Interviewer: The target is the flagellar protein FliS: MFSDLLKIVVDGGYAVRAYEDCARRARSRIPSEPQNAAALLLISYAAQRFVDAYDDQPLPVDEANDELTRFSSMLGTLDESLASGDPEKELSGLNSVAARIFEAVNA

The starting nanobody, numbered sequentially along its chain, is: QWQLVESGGGLVQAGGSLRLSCTASGRTLDVLLDGWYRQTAGNEREWVAFITSEGTLLYADSVKGRFTISRDNAKNTVYLQMNSLKPEDTAVYYCARYPKITSDRDEYRYWGQGTPVTVSS

Designer: All structures and outcomes here are computed predictions, not assay results.

Interviewer: Is binding to FliS diminished by the binder mutation Leu33 to Tyr?

Designer: Yes, predicted binding is diminished. In CDR1, leucine rests against target Val10, while tyrosine also reaches target Leu6, Leu68 and Ser72. Binder Ile101 gains packing against target Ala64 and Asn65 too. The added contacts don't explain the decline, though the ring may be too bulky here. The starting design remains our template.

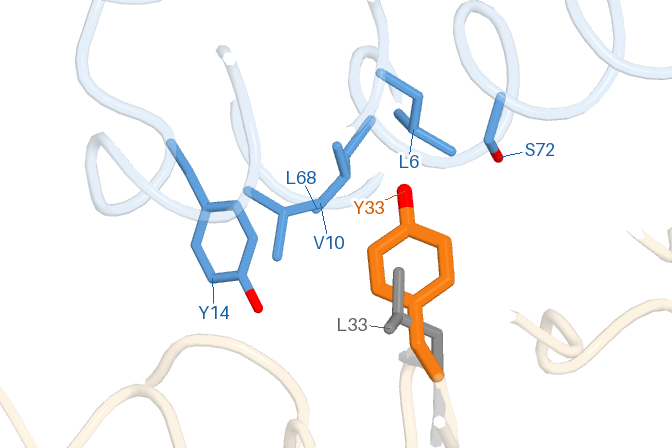
Leu33 to Tyr, with the old side chain gray, the new one orange, and target Leu6, Val10, Tyr14, Leu68 and Ser72 blue. Throughout, dashed lines are the polar contacts of just the one model drawn; only those that persist from model to model count as bonds in the text.

Interviewer: If Arg109 to Leu goes into the binder, is the complex more or less stable?

Designer: Less stable, as modelled. This CDR3 arginine forms a salt bridge with target Asp11, whereas leucine finds no lasting contact. Removing the acid's positive partner is the likely cost, so arginine stays.

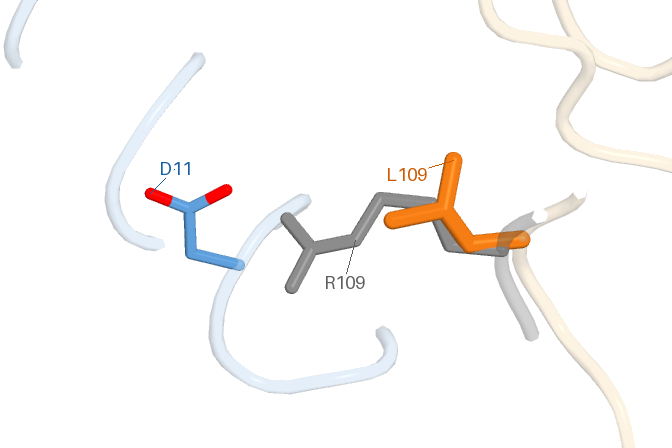
Arg109 to Leu, beside target Asp11.

Interviewer: Relative to the template, does Tyr108 to Arg make a tighter or looser binder?

Designer: Neither; predicted affinity is about the same, and tyrosine stays. Both side chains lie against target Gly13 and Tyr14 from CDR3, and the hydrogen bond to the target's backbone moves from Asp11 to Gly13. Arginine's long stem and polar tip seem able to do a similar job.

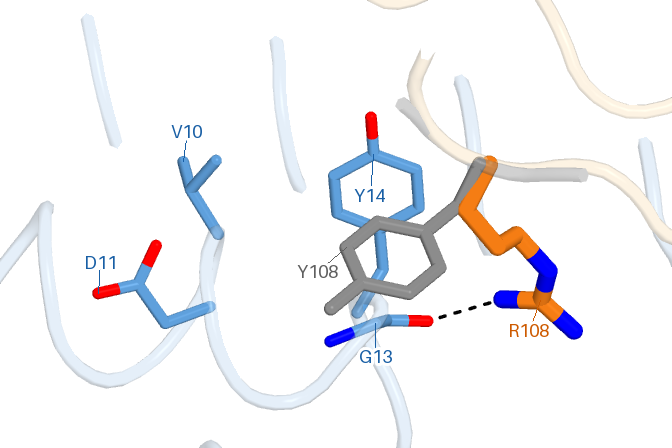
Tyr108 to Arg, with target Val10, Asp11, Gly13 and Tyr14.

Interviewer: Does Leu29 to Phe give FliS a stronger partner?

Designer: No, an equivalent one is predicted, so the template is unchanged. Neither residue at this CDR1 position makes steady contact with the target, which probably explains the indifference.

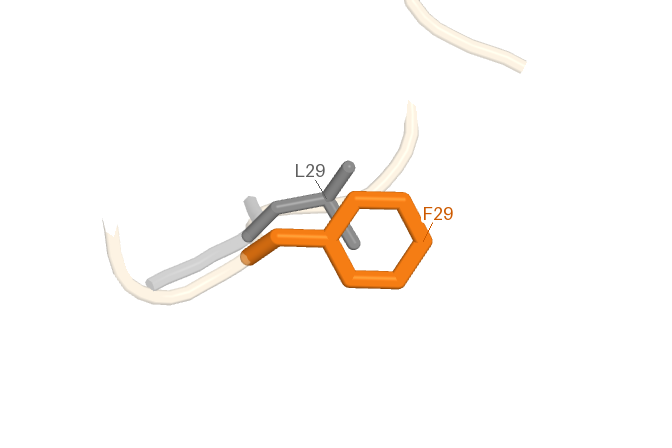
Leu29 to Phe, with no target residue near enough to draw.

Interviewer: Does Ile101 to Pro diminish binding?

Designer: Yes, predicted binding falls sharply, and the mutation is dropped. Isoleucine in CDR3 touches target Tyr14 and Val61, and its backbone hydrogen-bonds to target Asn65. The proline design can't be placed reliably, so its contacts are unknown. Proline lacks a backbone NH and restricts loop shape, either of which could disrupt that bond.

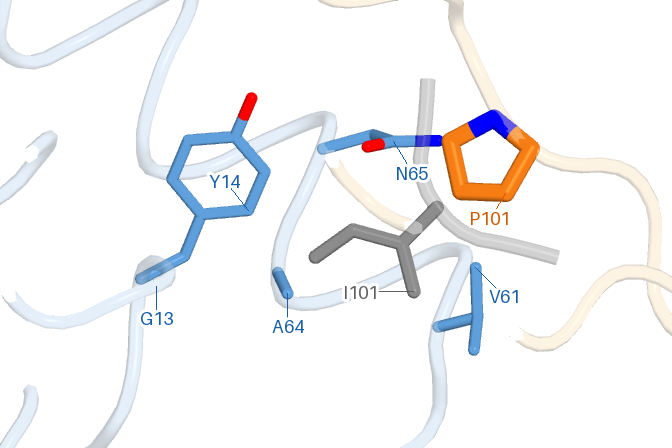
Ile101 to Pro, with target Tyr14, Val61, Ala64 and Asn65.

Interviewer: With Tyr98 to Leu, is the complex more or less stable?

Designer: About equally stable in the prediction, so tyrosine stays. This CDR3 position keeps target Val10 but loses Tyr14. Elsewhere, binder Leu33 reaches target Leu6, and binder Thr52 meets target Ser72. Binder Trp47 leaves target Ser3 and hydrogen-bonds to target Asp11, while binder Tyr108 loses its bond to that residue's backbone. The gains and losses may cancel.

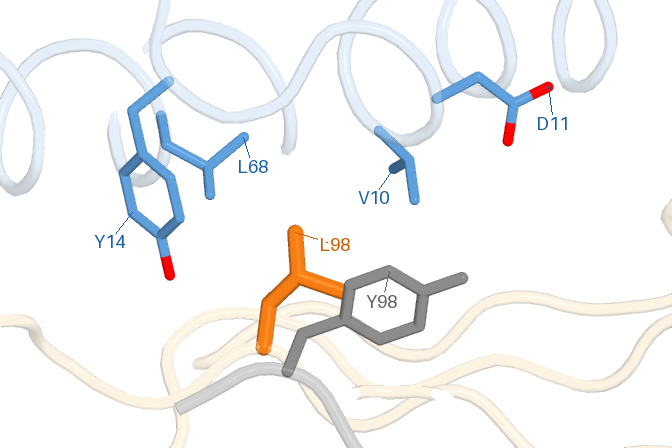
Tyr98 to Leu, near target Val10, Asp11, Tyr14 and Leu68.

Interviewer: Is the Leu33 to Ile design tighter or looser than the template?

Designer: Neither; computed affinity roughly matches, and leucine remains. The side chain trades target Val10 for Leu68, and the backbone of binder Pro99 gains a hydrogen bond to target Tyr14. Taken with the tyrosine result, this suggests that a medium aliphatic residue suits the position.

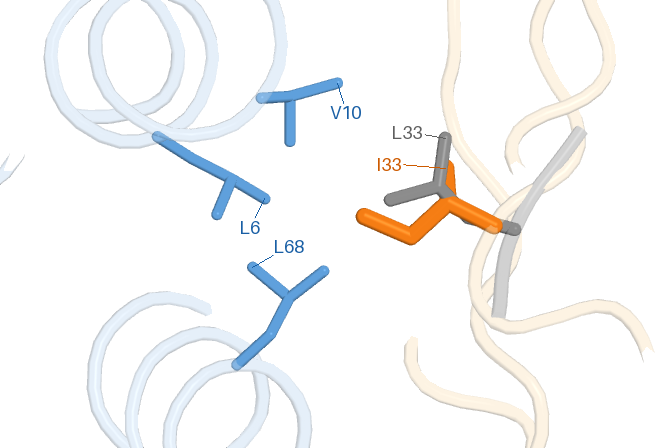
Leu33 to Ile, among target Leu6, Val10 and Leu68.

Interviewer: Does Thr56 to Leu make a stronger partner?

Designer: No, a comparable one by prediction, so it isn't carried forward. Threonine in CDR2 only grazes target Ser72, Ser73 and Gly76. Leucine settles against that glycine, but target Asp79 loses its contact with binder Leu58 and its salt bridge with binder Lys64, perhaps offsetting the gain.

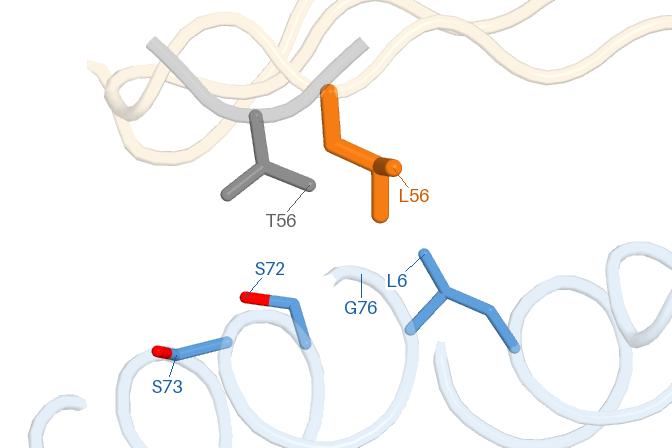
Thr56 to Leu, with target Leu6, Ser72, Ser73 and Gly76.

Interviewer: Is binding diminished in the Ile101 to Leu design?

Designer: No, it is predicted to be enhanced, and this becomes the template. Leucine keeps the contacts with target Tyr14 and Val61 and the backbone hydrogen bond to target Asn65, so the contacts don't explain the gain. Moving the side chain's branch away from the backbone may ease the fit.

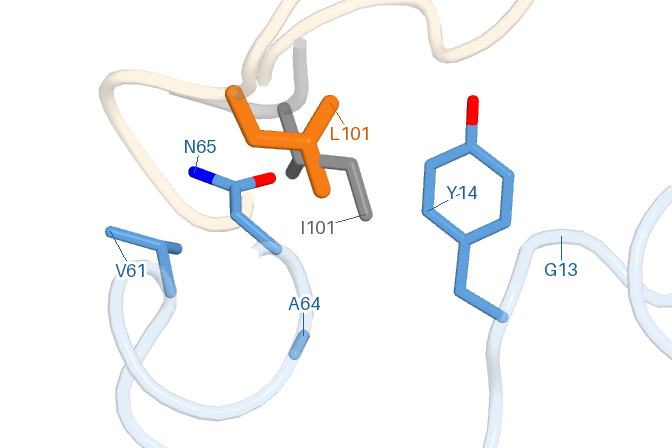
Ile101 to Leu, beside target Tyr14, Val61, Ala64 and Asn65.

Interviewer: If Thr56 to Asn is added, is the complex more or less stable?

Designer: More stable, as computed, and the template now carries both mutations. Asparagine sits against target Gly76, which threonine only brushed; glycine's lack of a side chain leaves room on the helix. Binder Thr52 and Leu58 gain contacts with target Ser72 and Gly76 respectively, and binder Glu54 hydrogen-bonds to target Ser73.

That closer fit may outweigh three losses: the hydrogen bonds from binder Tyr37 to target Asp11 and from binder Tyr59's backbone to target Ser3, and binder Leu101's contact with target Val61.

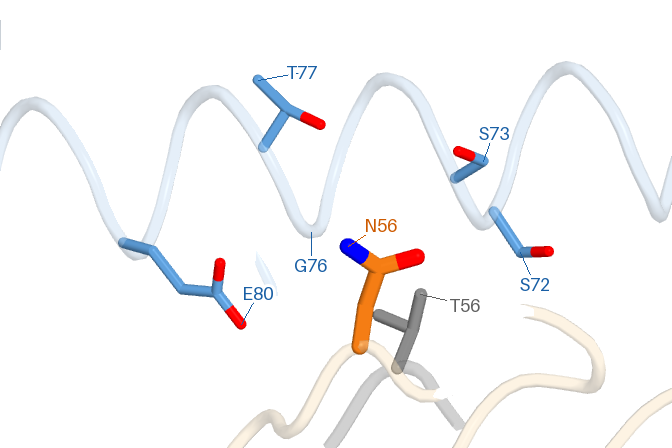
Thr56 to Asn, with target Ser72, Ser73, Gly76, Thr77 and Glu80.

Interviewer: Against that template, is Ser53 to Asp tighter or looser?

Designer: Looser, by prediction, so serine stays. Both residues merely skim target Thr69 from CDR2, leaving the result unexplained by contacts. A charge near the interface without a partner could be unfavorable.

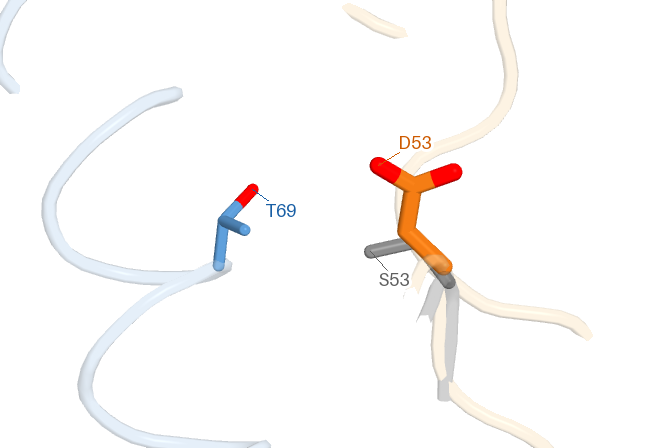
Ser53 to Asp, near target Thr69.

Interviewer: Does Leu58 to Gln give FliS a stronger partner?

Designer: No, a weaker one is expected, and the template stands. This CDR2 leucine touches target Ser3, Leu6, Gly76 and Asp79, bridging two helices; glutamine keeps only the first two. Binder Thr52, Glu54 and Asn56 also lose their contacts with target Ser72, Ser73 and Gly76, although the three interactions lost on adding Asn56 return. A polar amide seems less suited to this bridge than a hydrophobic group.

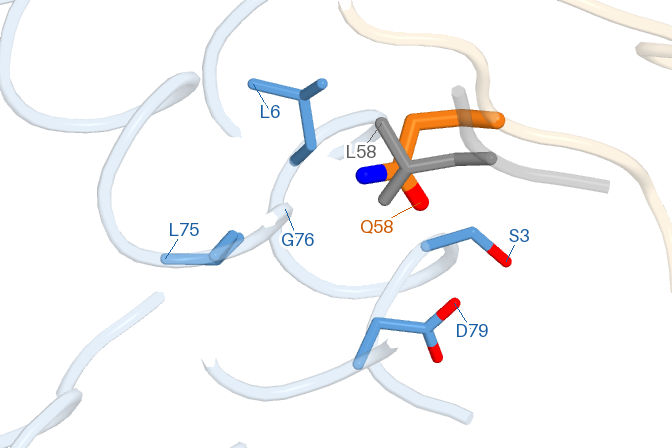
Leu58 to Gln, with target Ser3, Leu6, Leu75, Gly76 and Asp79.

Interviewer: Is binding diminished by Tyr108 to Met?

Designer: Yes, modelled binding is diminished, so tyrosine is retained. In this template it lies against target Gly13 and Tyr14, hydrogen-bonds to the backbone of target Asp11, and bonds through its own backbone to target Tyr14. Methionine keeps only the glycine contact. Since arginine is tolerated in the starting design, hydrogen bonding combined with packing probably matters more than an aromatic ring.

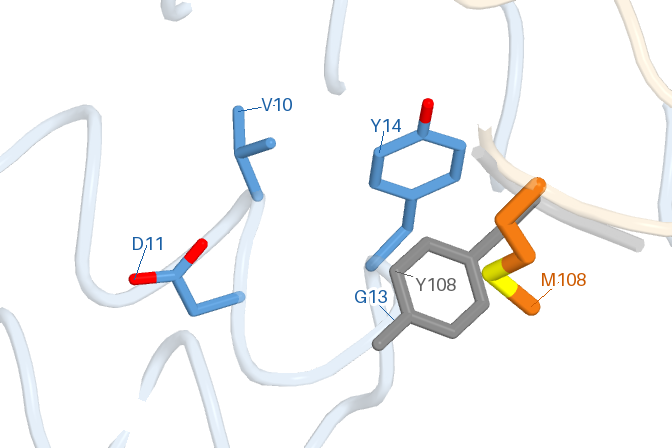
Tyr108 to Met, beside target Val10, Asp11, Gly13 and Tyr14.

Interviewer: Does Leu58 to Phe make the complex more or less stable?

Designer: More stable in the prediction, and it joins the template. Phenylalanine keeps target Ser3, Leu6 and Gly76, and exchanges Asp79 for Leu75. Reaching a second target leucine plausibly buries more hydrophobic surface, consistent with glutamine's poorer showing. Binder Tyr37 regains its bond to target Asp11, while binder Thr52 leaves target Ser72. The hydrogen bonds from binder Glu54 and Tyr108 to target Ser73 and Tyr14, respectively, also disappear.

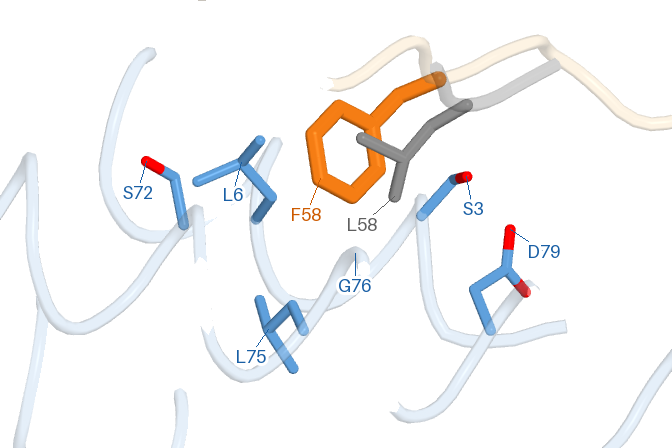
Leu58 to Phe, among target Ser3, Leu6, Leu75, Gly76 and Asp79.

Interviewer: Is the Asn56 to Leu design tighter or looser?

Designer: Neither; expected affinity is close to the template's, so asparagine stays. Its contact with target Gly76 gives way to glancing contacts with target Ser72 and Ser73. Leucine thus ties with both threonine and asparagine, in different templates, although asparagine beats threonine. The contacts don't resolve this, and no need for a polar residue follows.

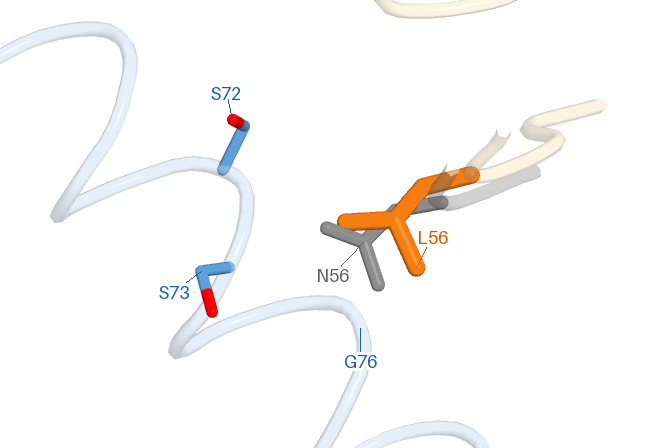
Asn56 to Leu, near target Ser72, Ser73 and Gly76.

Interviewer: Does Leu32 to Thr give the target a stronger partner?

Designer: No, the prediction is a weaker one, and leucine is kept. From CDR1 it spans target Tyr14, Asn65 and Leu68, while threonine reaches only Leu68. Binder Tyr108 also loses its packing against target Tyr14. The shorter, more polar residue probably leaves that target ring less well covered.

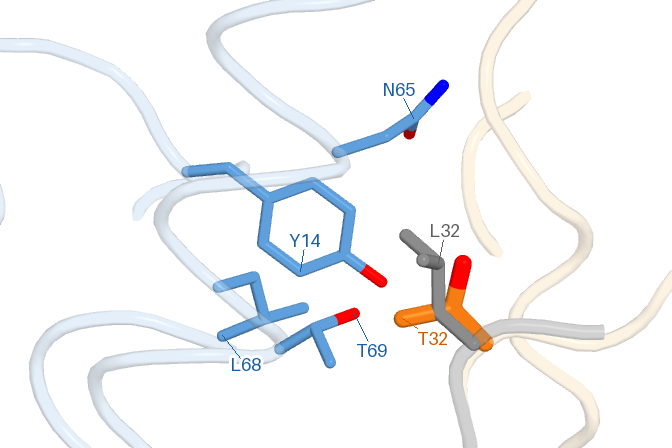
Leu32 to Thr, with target Tyr14, Asn65, Leu68 and Thr69.

Interviewer: Which design is best overall?

Designer: The one combining Thr56 to Asn, Leu58 to Phe and Ile101 to Leu. It is predicted to bind far better than the start, with a confidently modelled interface. Its sequence is: QWQLVESGGGLVQAGGSLRLSCTASGRTLDVLLDGWYRQTAGNEREWVAFITSEGNLFYADSVKGRFTISRDNAKNTVYLQMNSLKPEDTAVYYCARYPKLTSDRDEYRYWGQGTPVTVSS

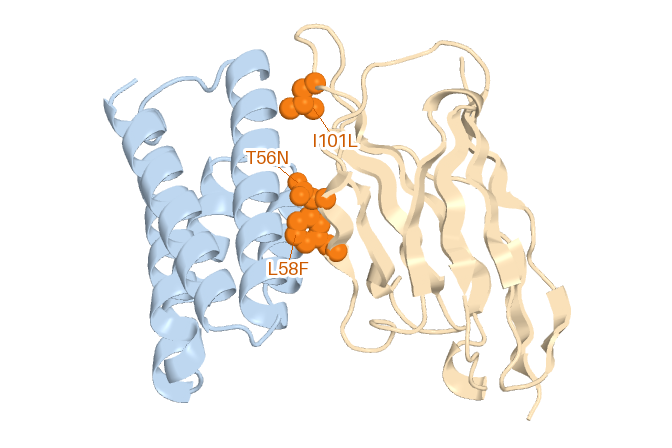
The final complex, with the target pale blue, the binder pale orange, and side chains that differ from the start as orange spheres.

Interviewer: What does this target want from a binder?

Designer: The predictions favor hydrophobic cover in two areas. Around target Leu6, Val10 and Leu75, they prefer phenylalanine at binder position 58 and a medium aliphatic residue at 33, alongside binder Trp47 and Phe50, which are never varied. Around target Tyr14 and Asn65, they favor leucines at binder positions 32 and 101, with the latter's backbone free to hydrogen-bond.

Near target Asp11, they favor a positive charge at binder position 109 and a side chain at 108 that both packs and hydrogen-bonds. Binder position 56 does better with asparagine than threonine, though its chemical preference is unclear, while 29 and 98 tolerate the mutations tried.

In the binder, the predictions argue against proline at 101 above all, and also against tyrosine at 33, aspartate at 53, polar replacements at 32 and 58, and purely hydrophobic ones at 108 and 109.